Interviewer: The target is a DUF1484 family protein from Pseudomonadaceae: MNRSIRNLRKTLDAVAANNEAAAVDVMRAIDQLGDELLCQRLLGIVHRLNQDASDLRQARDDVSVVLIKLA

The starting nanobody, numbered sequentially, is: QVQLVESGGGLVQPGGSLRLSCAASGFTFSNGGAGWFRQDPGKEREFVAALDWNDGSTAYADSVKGRFTISRDNAKNTLYLQMNNPKPEDTAVYYCARIPSLPSARRINLVAYWGQGTQVTVSS

Modelled complex:
């Protein structure tokens, strides 16, 4: 595997993990709030952060497939 | 894809046992809480049990204390519900849930993710 591709995949993994960790931190903050409307907005952010992490991991996997086909 | 998938439901006799599993994909059960709820058709979901993933503390509905045990396997990213001595009133669809904390049972609208559910039927 090309070194540049290996580095790209590692970056996608790291950003995905960072998004997942941020989602957990937002969930902990939600637990401390009493404002239901604000809590629901923050849950939307949790969902987006987790979805973005999932999408980043899919992109990581797709990069490997594209390179196989172009080679 | 971010999802929770329950398994292990089915028919069980009173006095028997059944173990439910909930595997997470697309995220890791690190920090925060997770739990089990149950629902009869046409009724609201009710809290069964919850676990704080950080310190392992647990909470149970009074109706299941001493009979059901919630646990986890960090390596498998999986939550469990051991149902011992089930009764006919335990018959329901059981849902796995990702929650901010153990008290979230009172704030069901704060559940972050629900599973699809697994049917448990306790014969009478």
């Amino acid at each position: 595997m090309n070194r540049s591709i290996r580095n790209l995949r590692k970056t996608l993994d790291a950003v995905a993990a960072n998004n997942e960790a941020a989602a957990v931190d937002v969930m902990r903050a939600i637990d401390q709030l009493g404002d239901e409307l604000l809590c629901q907005r923050l849950l939307g952010i949790v969902h987006r952060l987790n979805q973005d992490a999932s999408d980043l991991r899919q992109a990581r996997d797709d990069v490997s497939v594209v390179l196989i086909k172009l080679a | 894809q971010v999802q929770l998938v329950e398994s292990g439901g089915g028919l069980v006799q009173p006095g028997g046992s059944l173990r439910l599993s909930c595997a997470a994909s697309g995220f890791t059960f690190s920090n925060g809480g997770a739990g089990w709820f149950r629902q009869d058709p046409g009724k609201e979901r009710e809290f069964v049990a919850a676990l704080d993933w950080n310190d392992g503390s647990t909470a149970y509905a009074d109706s299941v204390k001493g009979r059901f045990t919630i646990s986890r396997d960090n390596a498998k990213n999986t939550l469990y519900l051991q149902m011992n001595n089930p009764k006919p009133e335990d018959t329901a669809v059981y849902y796995c849930a990702r929650i901010p904390s153990l008290p979230s049972a009172r704030r069901i609208n704060l559940v972050a993710y629900w599973g699809q559910g697994t049917q448990v039927t306790v014969s009478s």

Designer: All structures and outcomes here are computed predictions, and none is an experimental measurement.

Interviewer: What does S30H do in the binder's CDR1?

Designer: S30 grazes the target's V24. With histidine, the modelled interface is essentially unchanged. H30 only brushes the target's E20, so the starting design remains the current lead.

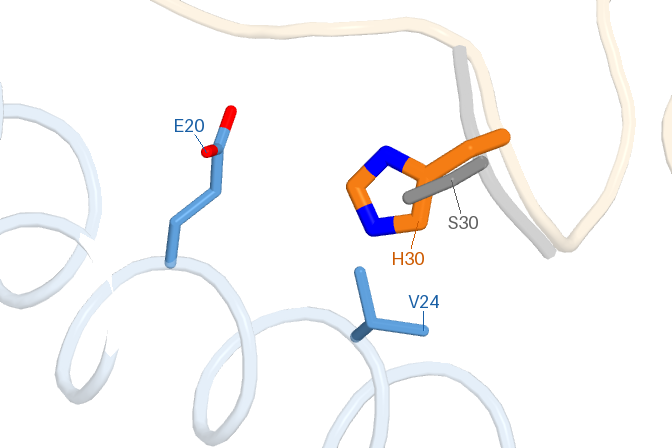
S30H beside target E20 and V24, with the old side chain gray, the new one orange and target residues blue. Each close-up shows one of several predicted models, with close polar atoms joined by dashes; the discussion ignores those that don't recur across predictions.

Interviewer: And V111R, in CDR3?

Designer: V111 lightly touches the target's L43. The modelled interface deteriorates, and the variant has no reliable docking position. A long, charged side chain may be hard to accommodate here.

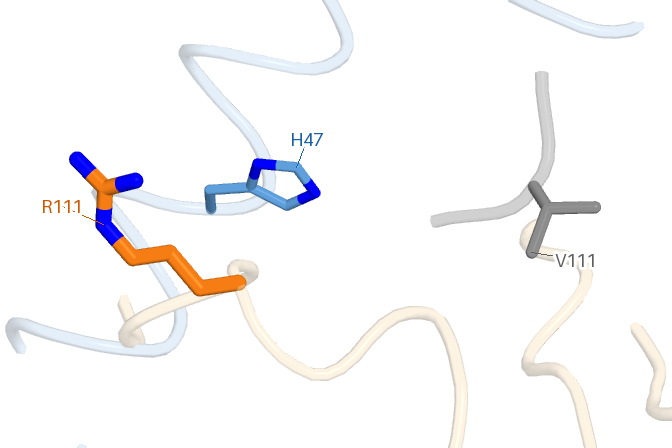
V111R overlaid on the earlier design's pose, with target H47.

Interviewer: What about S30L?

Designer: This replaces the serine skimming target V24, and the modelled interface holds steady. Leucine makes the same faint contact, suggesting that position 30 is peripheral.

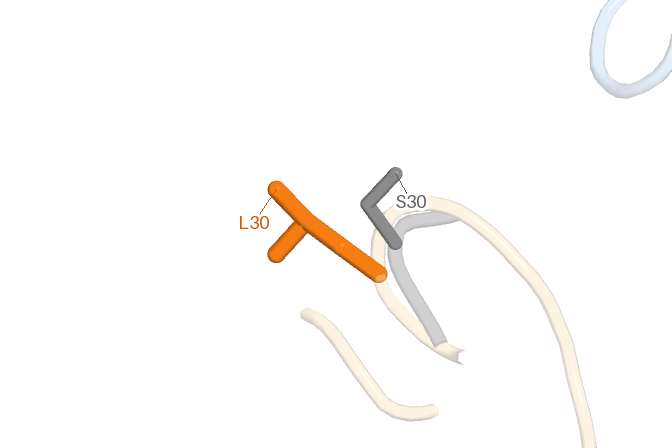
S30L, with no target residue close enough to draw.

Interviewer: How do N31Q, I99L and N109W fare together?

Designer: In CDR1, N31 rests against target V24. In CDR3, I99 grazes target M27 and the backbone of N109 hydrogen-bonds to target Q40. The modelled interface deteriorates, leaving no dependable pose. Tryptophan adds the most bulk, but no single substitution can be blamed.

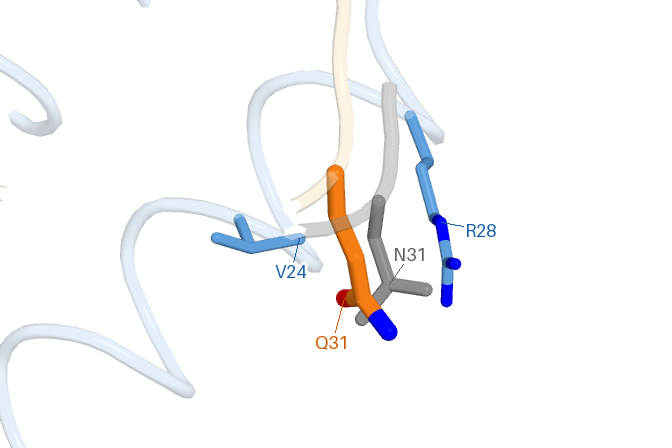
N31Q with target V24 and R28.

Interviewer: What happens with Y113L?

Designer: Y113, at the end of CDR3, lies against the target's H47 and N50 and hydrogen-bonds to N50. Leucine makes the modelled interface deteriorate, and its placement is uncertain. It probably cannot replace a broad ring that also carries a hydroxyl.

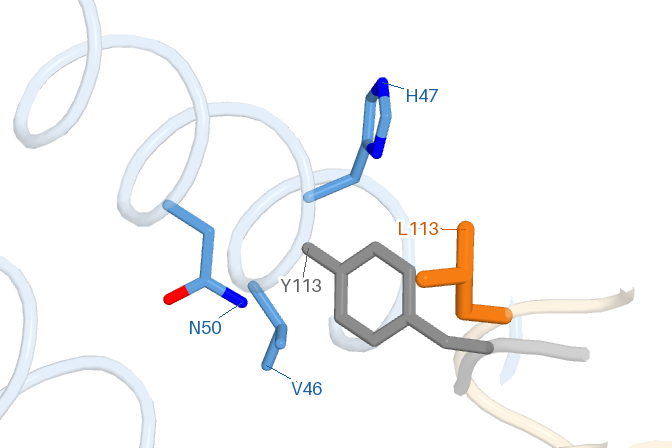
Y113L with target V46, H47 and N50.

Interviewer: And F27Y, in CDR1?

Designer: F27 has only a glancing contact with target E20. The modelled interface deteriorates, with no trustworthy pose. That contact does not explain why one added hydroxyl matters.

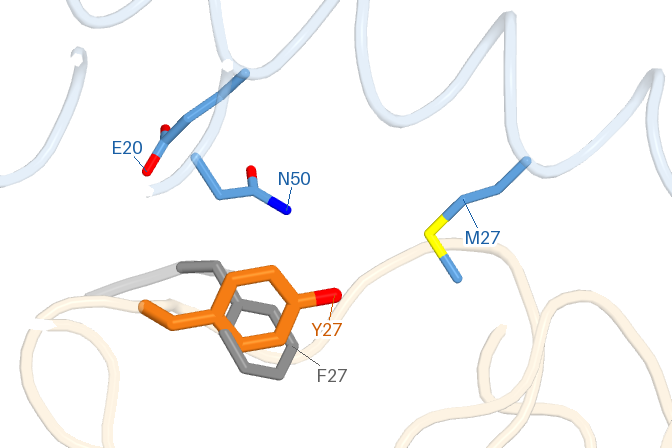
F27Y with target E20, M27 and N50.

Interviewer: What about Y113D?

Designer: This removes the tyrosine lying against target H47 and N50. Again the modelled interface deteriorates and the docking is unresolved. With both a greasy and an acidic replacement faring worse, tyrosine's combination of ring and hydrogen bond seems to matter.

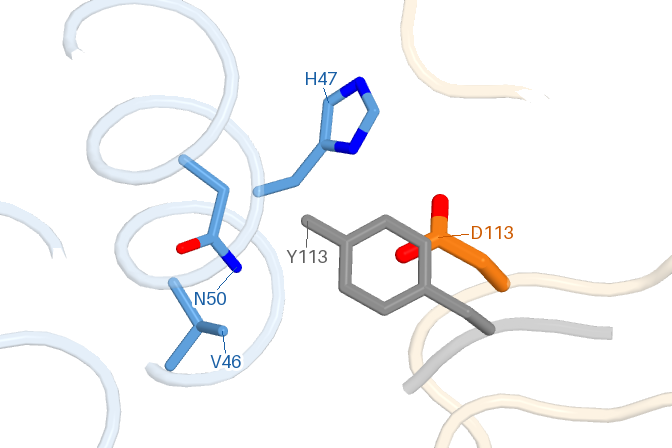
Y113D with target V46, H47 and N50.

Interviewer: How does V111I fare?

Designer: It adds one carbon to the valine brushing target L43. The modelled interface deteriorates, and no convincing pose emerges. Since arginine also fares worse, room may be limited here, though the contacts do not show it.

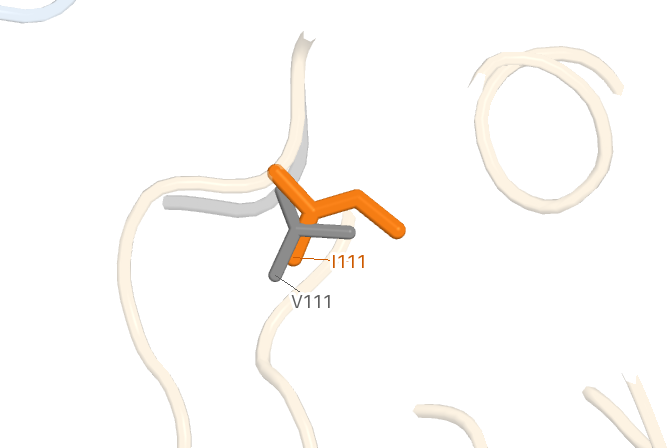
V111I overlaid on the earlier design's pose, with no target residue close enough to draw.

Interviewer: What of G32E, R98P and R107F together?

Designer: G32, in CDR1, skims target R28. In CDR3, R98 leans on target M27, while R107 hydrogen-bonds to the backbone of target L33 and forms a salt bridge with E36. The modelled interface deteriorates, and the binder cannot be placed reliably. Losing glycine or adding proline could distort the loops, but the effects are inseparable.

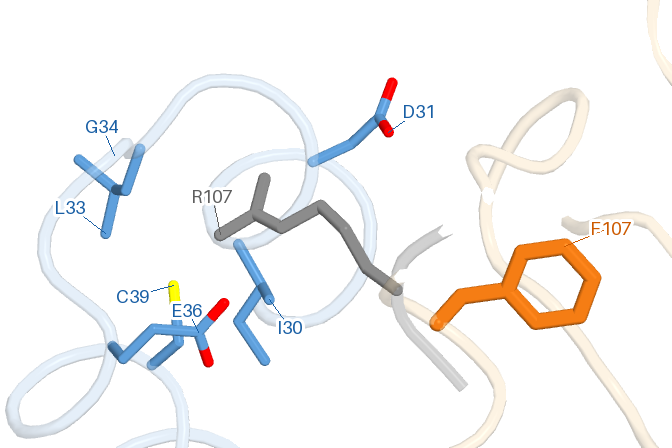
R107F overlaid on the earlier design's pose, with target I30, D31, L33, G34, E36 and C39.

Interviewer: And A112V, in CDR3?

Designer: The backbone of A112 hydrogen-bonds to target H47. Here the modelled interface improves, and this variant becomes the current lead. Valine keeps that bond and nestles against target M27 and L43, although binder T28 loses its backbone bond to target E20. The extra methyl groups likely cover hydrophobic helix surface that alanine cannot reach.

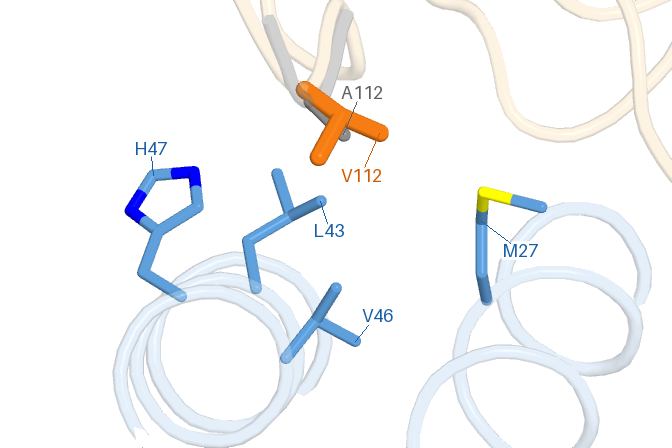
A112V with target M27, L43, V46 and H47.

Interviewer: What does P103R do?

Designer: P103, also in CDR3, just reaches the target's D31. The modelled interface improves, so the current lead now carries R103 alongside V112. Arginine presses against D31 and forms a salt bridge with it, while binder R107 loses its bridge to target E36. The gain could come from charge pairing or from freeing the backbone of proline's constraint.

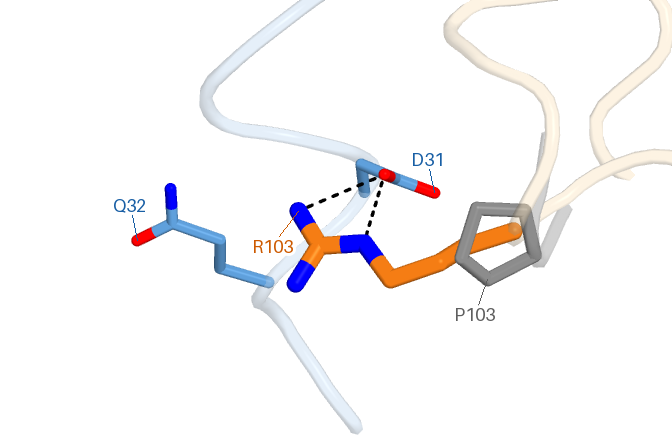
P103R with target D31 and Q32.

Interviewer: How about N31G, S101G and S104T together?

Designer: Binder N31 rests on target V24. In CDR3, S101 hydrogen-bonds to target D31, which S104 only grazes. The modelled interface improves, and all three join the current lead.

Both glycines make only faint contacts, but T104 sits against D31 and hydrogen-bonds through both backbone and side chain. R103 trades its salt bridge for a backbone bond to D31, P100 reaches target I30, and R107 regains its bridge to E36. Binder V2 loses contact with target N50, and V112 with M27. The loop may settle more closely around D31, but no substitution earns the credit alone.

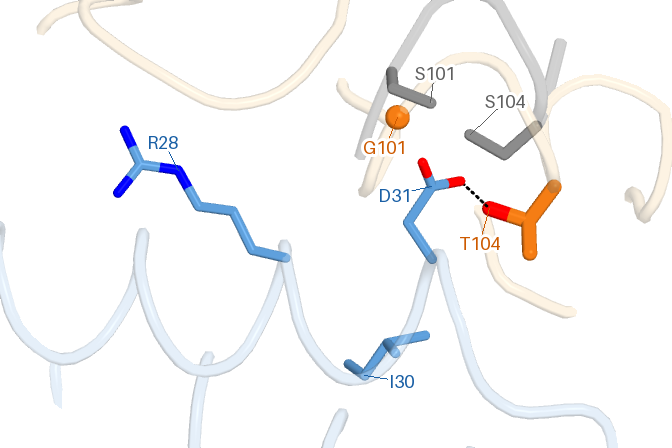
S104T and S101G with target R28, I30 and D31.

Interviewer: What about R103N?

Designer: R103 lies against target D31 and bonds to it through the backbone. The modelled interface stays about level, and the current lead keeps arginine. Asparagine preserves both contacts and adds a hydrogen bond to D31's backbone, so positive charge appears unnecessary here.

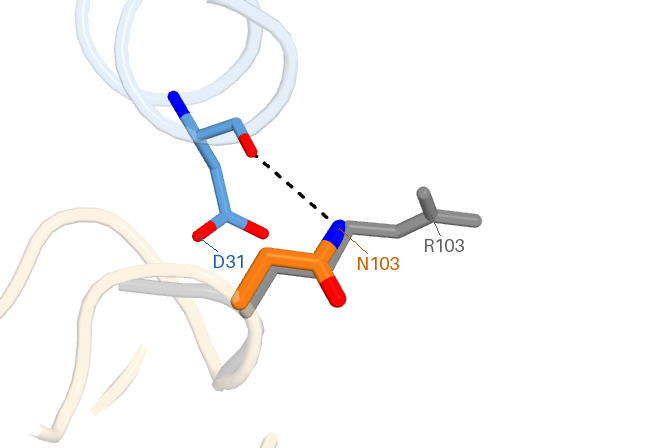
R103N with target D31.

Interviewer: And G31Y, R103N and L110W together?

Designer: Binder G31 brushes target V24, R103 holds target D31, and L110 in CDR3 rests against target C39. The modelled interface deteriorates sharply.

Y31 covers target V24 and R28, N103 bonds to D31, and W110 spreads across E36, C39, Q40 and L43. Despite a few further gains, R107 loses its bond to target L33, N109 its backbone bond to Q40, and T104 its snug fit against D31. R103N alone is neutral, so one or both bulky rings probably disturb the fit. More contact need not mean a better interface.

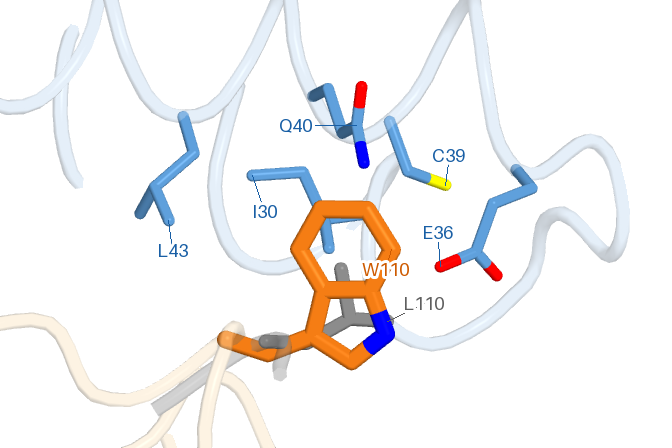
L110W with target I30, E36, C39, Q40 and L43.

Interviewer: What happens with R107I?

Designer: R107 bonds to the backbone of target L33 and pairs with E36. The modelled interface is much the same, so the current lead stands. Isoleucine only skims target G34, but N109 now lies against E36 and V112 regains M27. These contacts may compensate, or the salt bridge may contribute little.

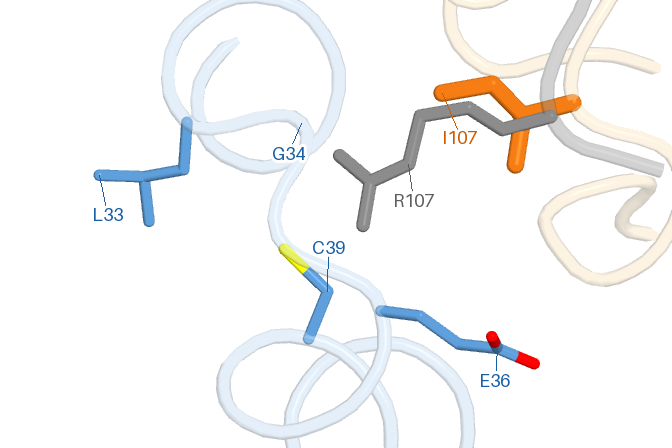
R107I with target L33, G34, E36 and C39.

Interviewer: And T104S?

Designer: T104 sits against target D31, hydrogen-bonding through backbone and side chain. There is no real change in the modelled interface, and threonine stays. Serine loses the close packing but keeps both kinds of bond, suggesting that threonine's methyl is dispensable.

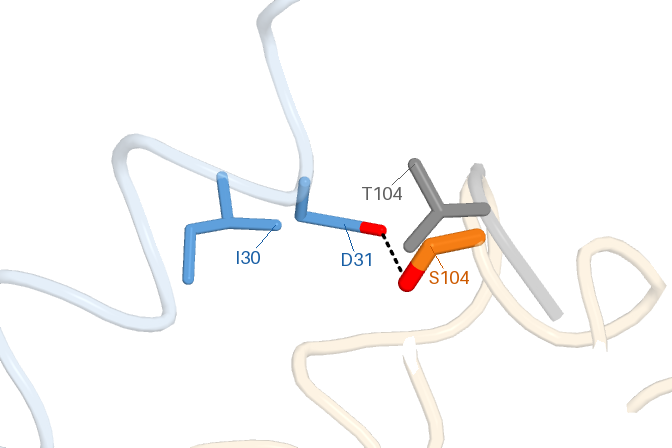
T104S with target I30 and D31.

Interviewer: How does R103P fare?

Designer: It replaces the arginine whose backbone bonds to target D31. The modelled interface deteriorates. Proline still touches D31, but backbone bonds from both 103 and T104 disappear, as does P100's contact with D31, although T28 regains its bond to target E20. Proline lacks the backbone NH that arginine and asparagine share, which plausibly accounts for all the results at this position.

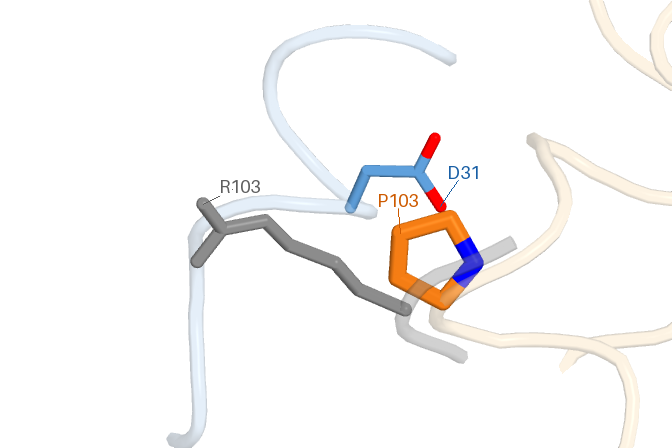
R103P with target D31.

Interviewer: Which design comes out best overall?

Designer: The one carrying N31G, S101G, P103R, S104T and A112V. Its modelled interface improves greatly over the start, though confidence in it is only moderate.

Its sequence is: QVQLVESGGGLVQPGGSLRLSCAASGFTFSGGGAGWFRQDPGKEREFVAALDWNDGSTAYADSVKGRFTISRDNAKNTLYLQMNNPKPEDTAVYYCARIPGLRTARRINLVVYWGQGTQVTVSS

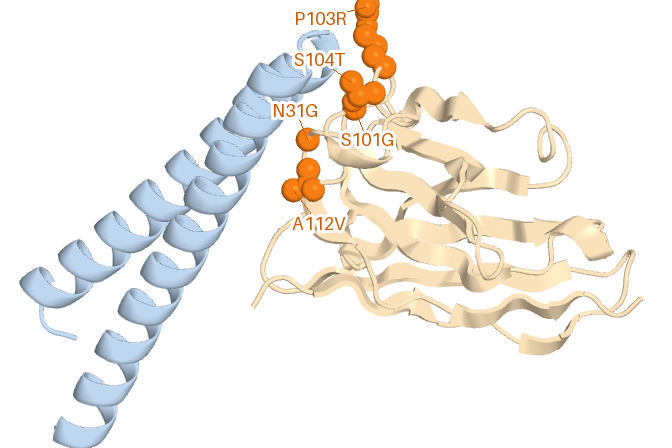
The final complex, with the target pale blue, the binder pale orange and side chains that differ from the start as orange spheres.

Interviewer: What does this target want from a binder?

Designer: The predictions favor a CDR3 that combines hydrogen bonds with modest hydrophobic packing. Target D31 is best met by a free backbone NH at binder position 103, from arginine or asparagine, and by threonine or serine at 104. Valine at 112 suits target L43 while bonding to H47, and tyrosine at 113 suits H47 and N50. In support, R98 and P100 cover target M27, N109 bonds to E36 and Q40, and L110 meets C39.

Binder position 30 tolerates histidine or leucine, and 107 tolerates isoleucine. The predictions disfavor proline at 103, leucine or aspartate at 113, isoleucine or arginine at 111, and tyrosine at 27. Large aromatics at 31, 109 and 110 also look risky, though they appear only in combined variants.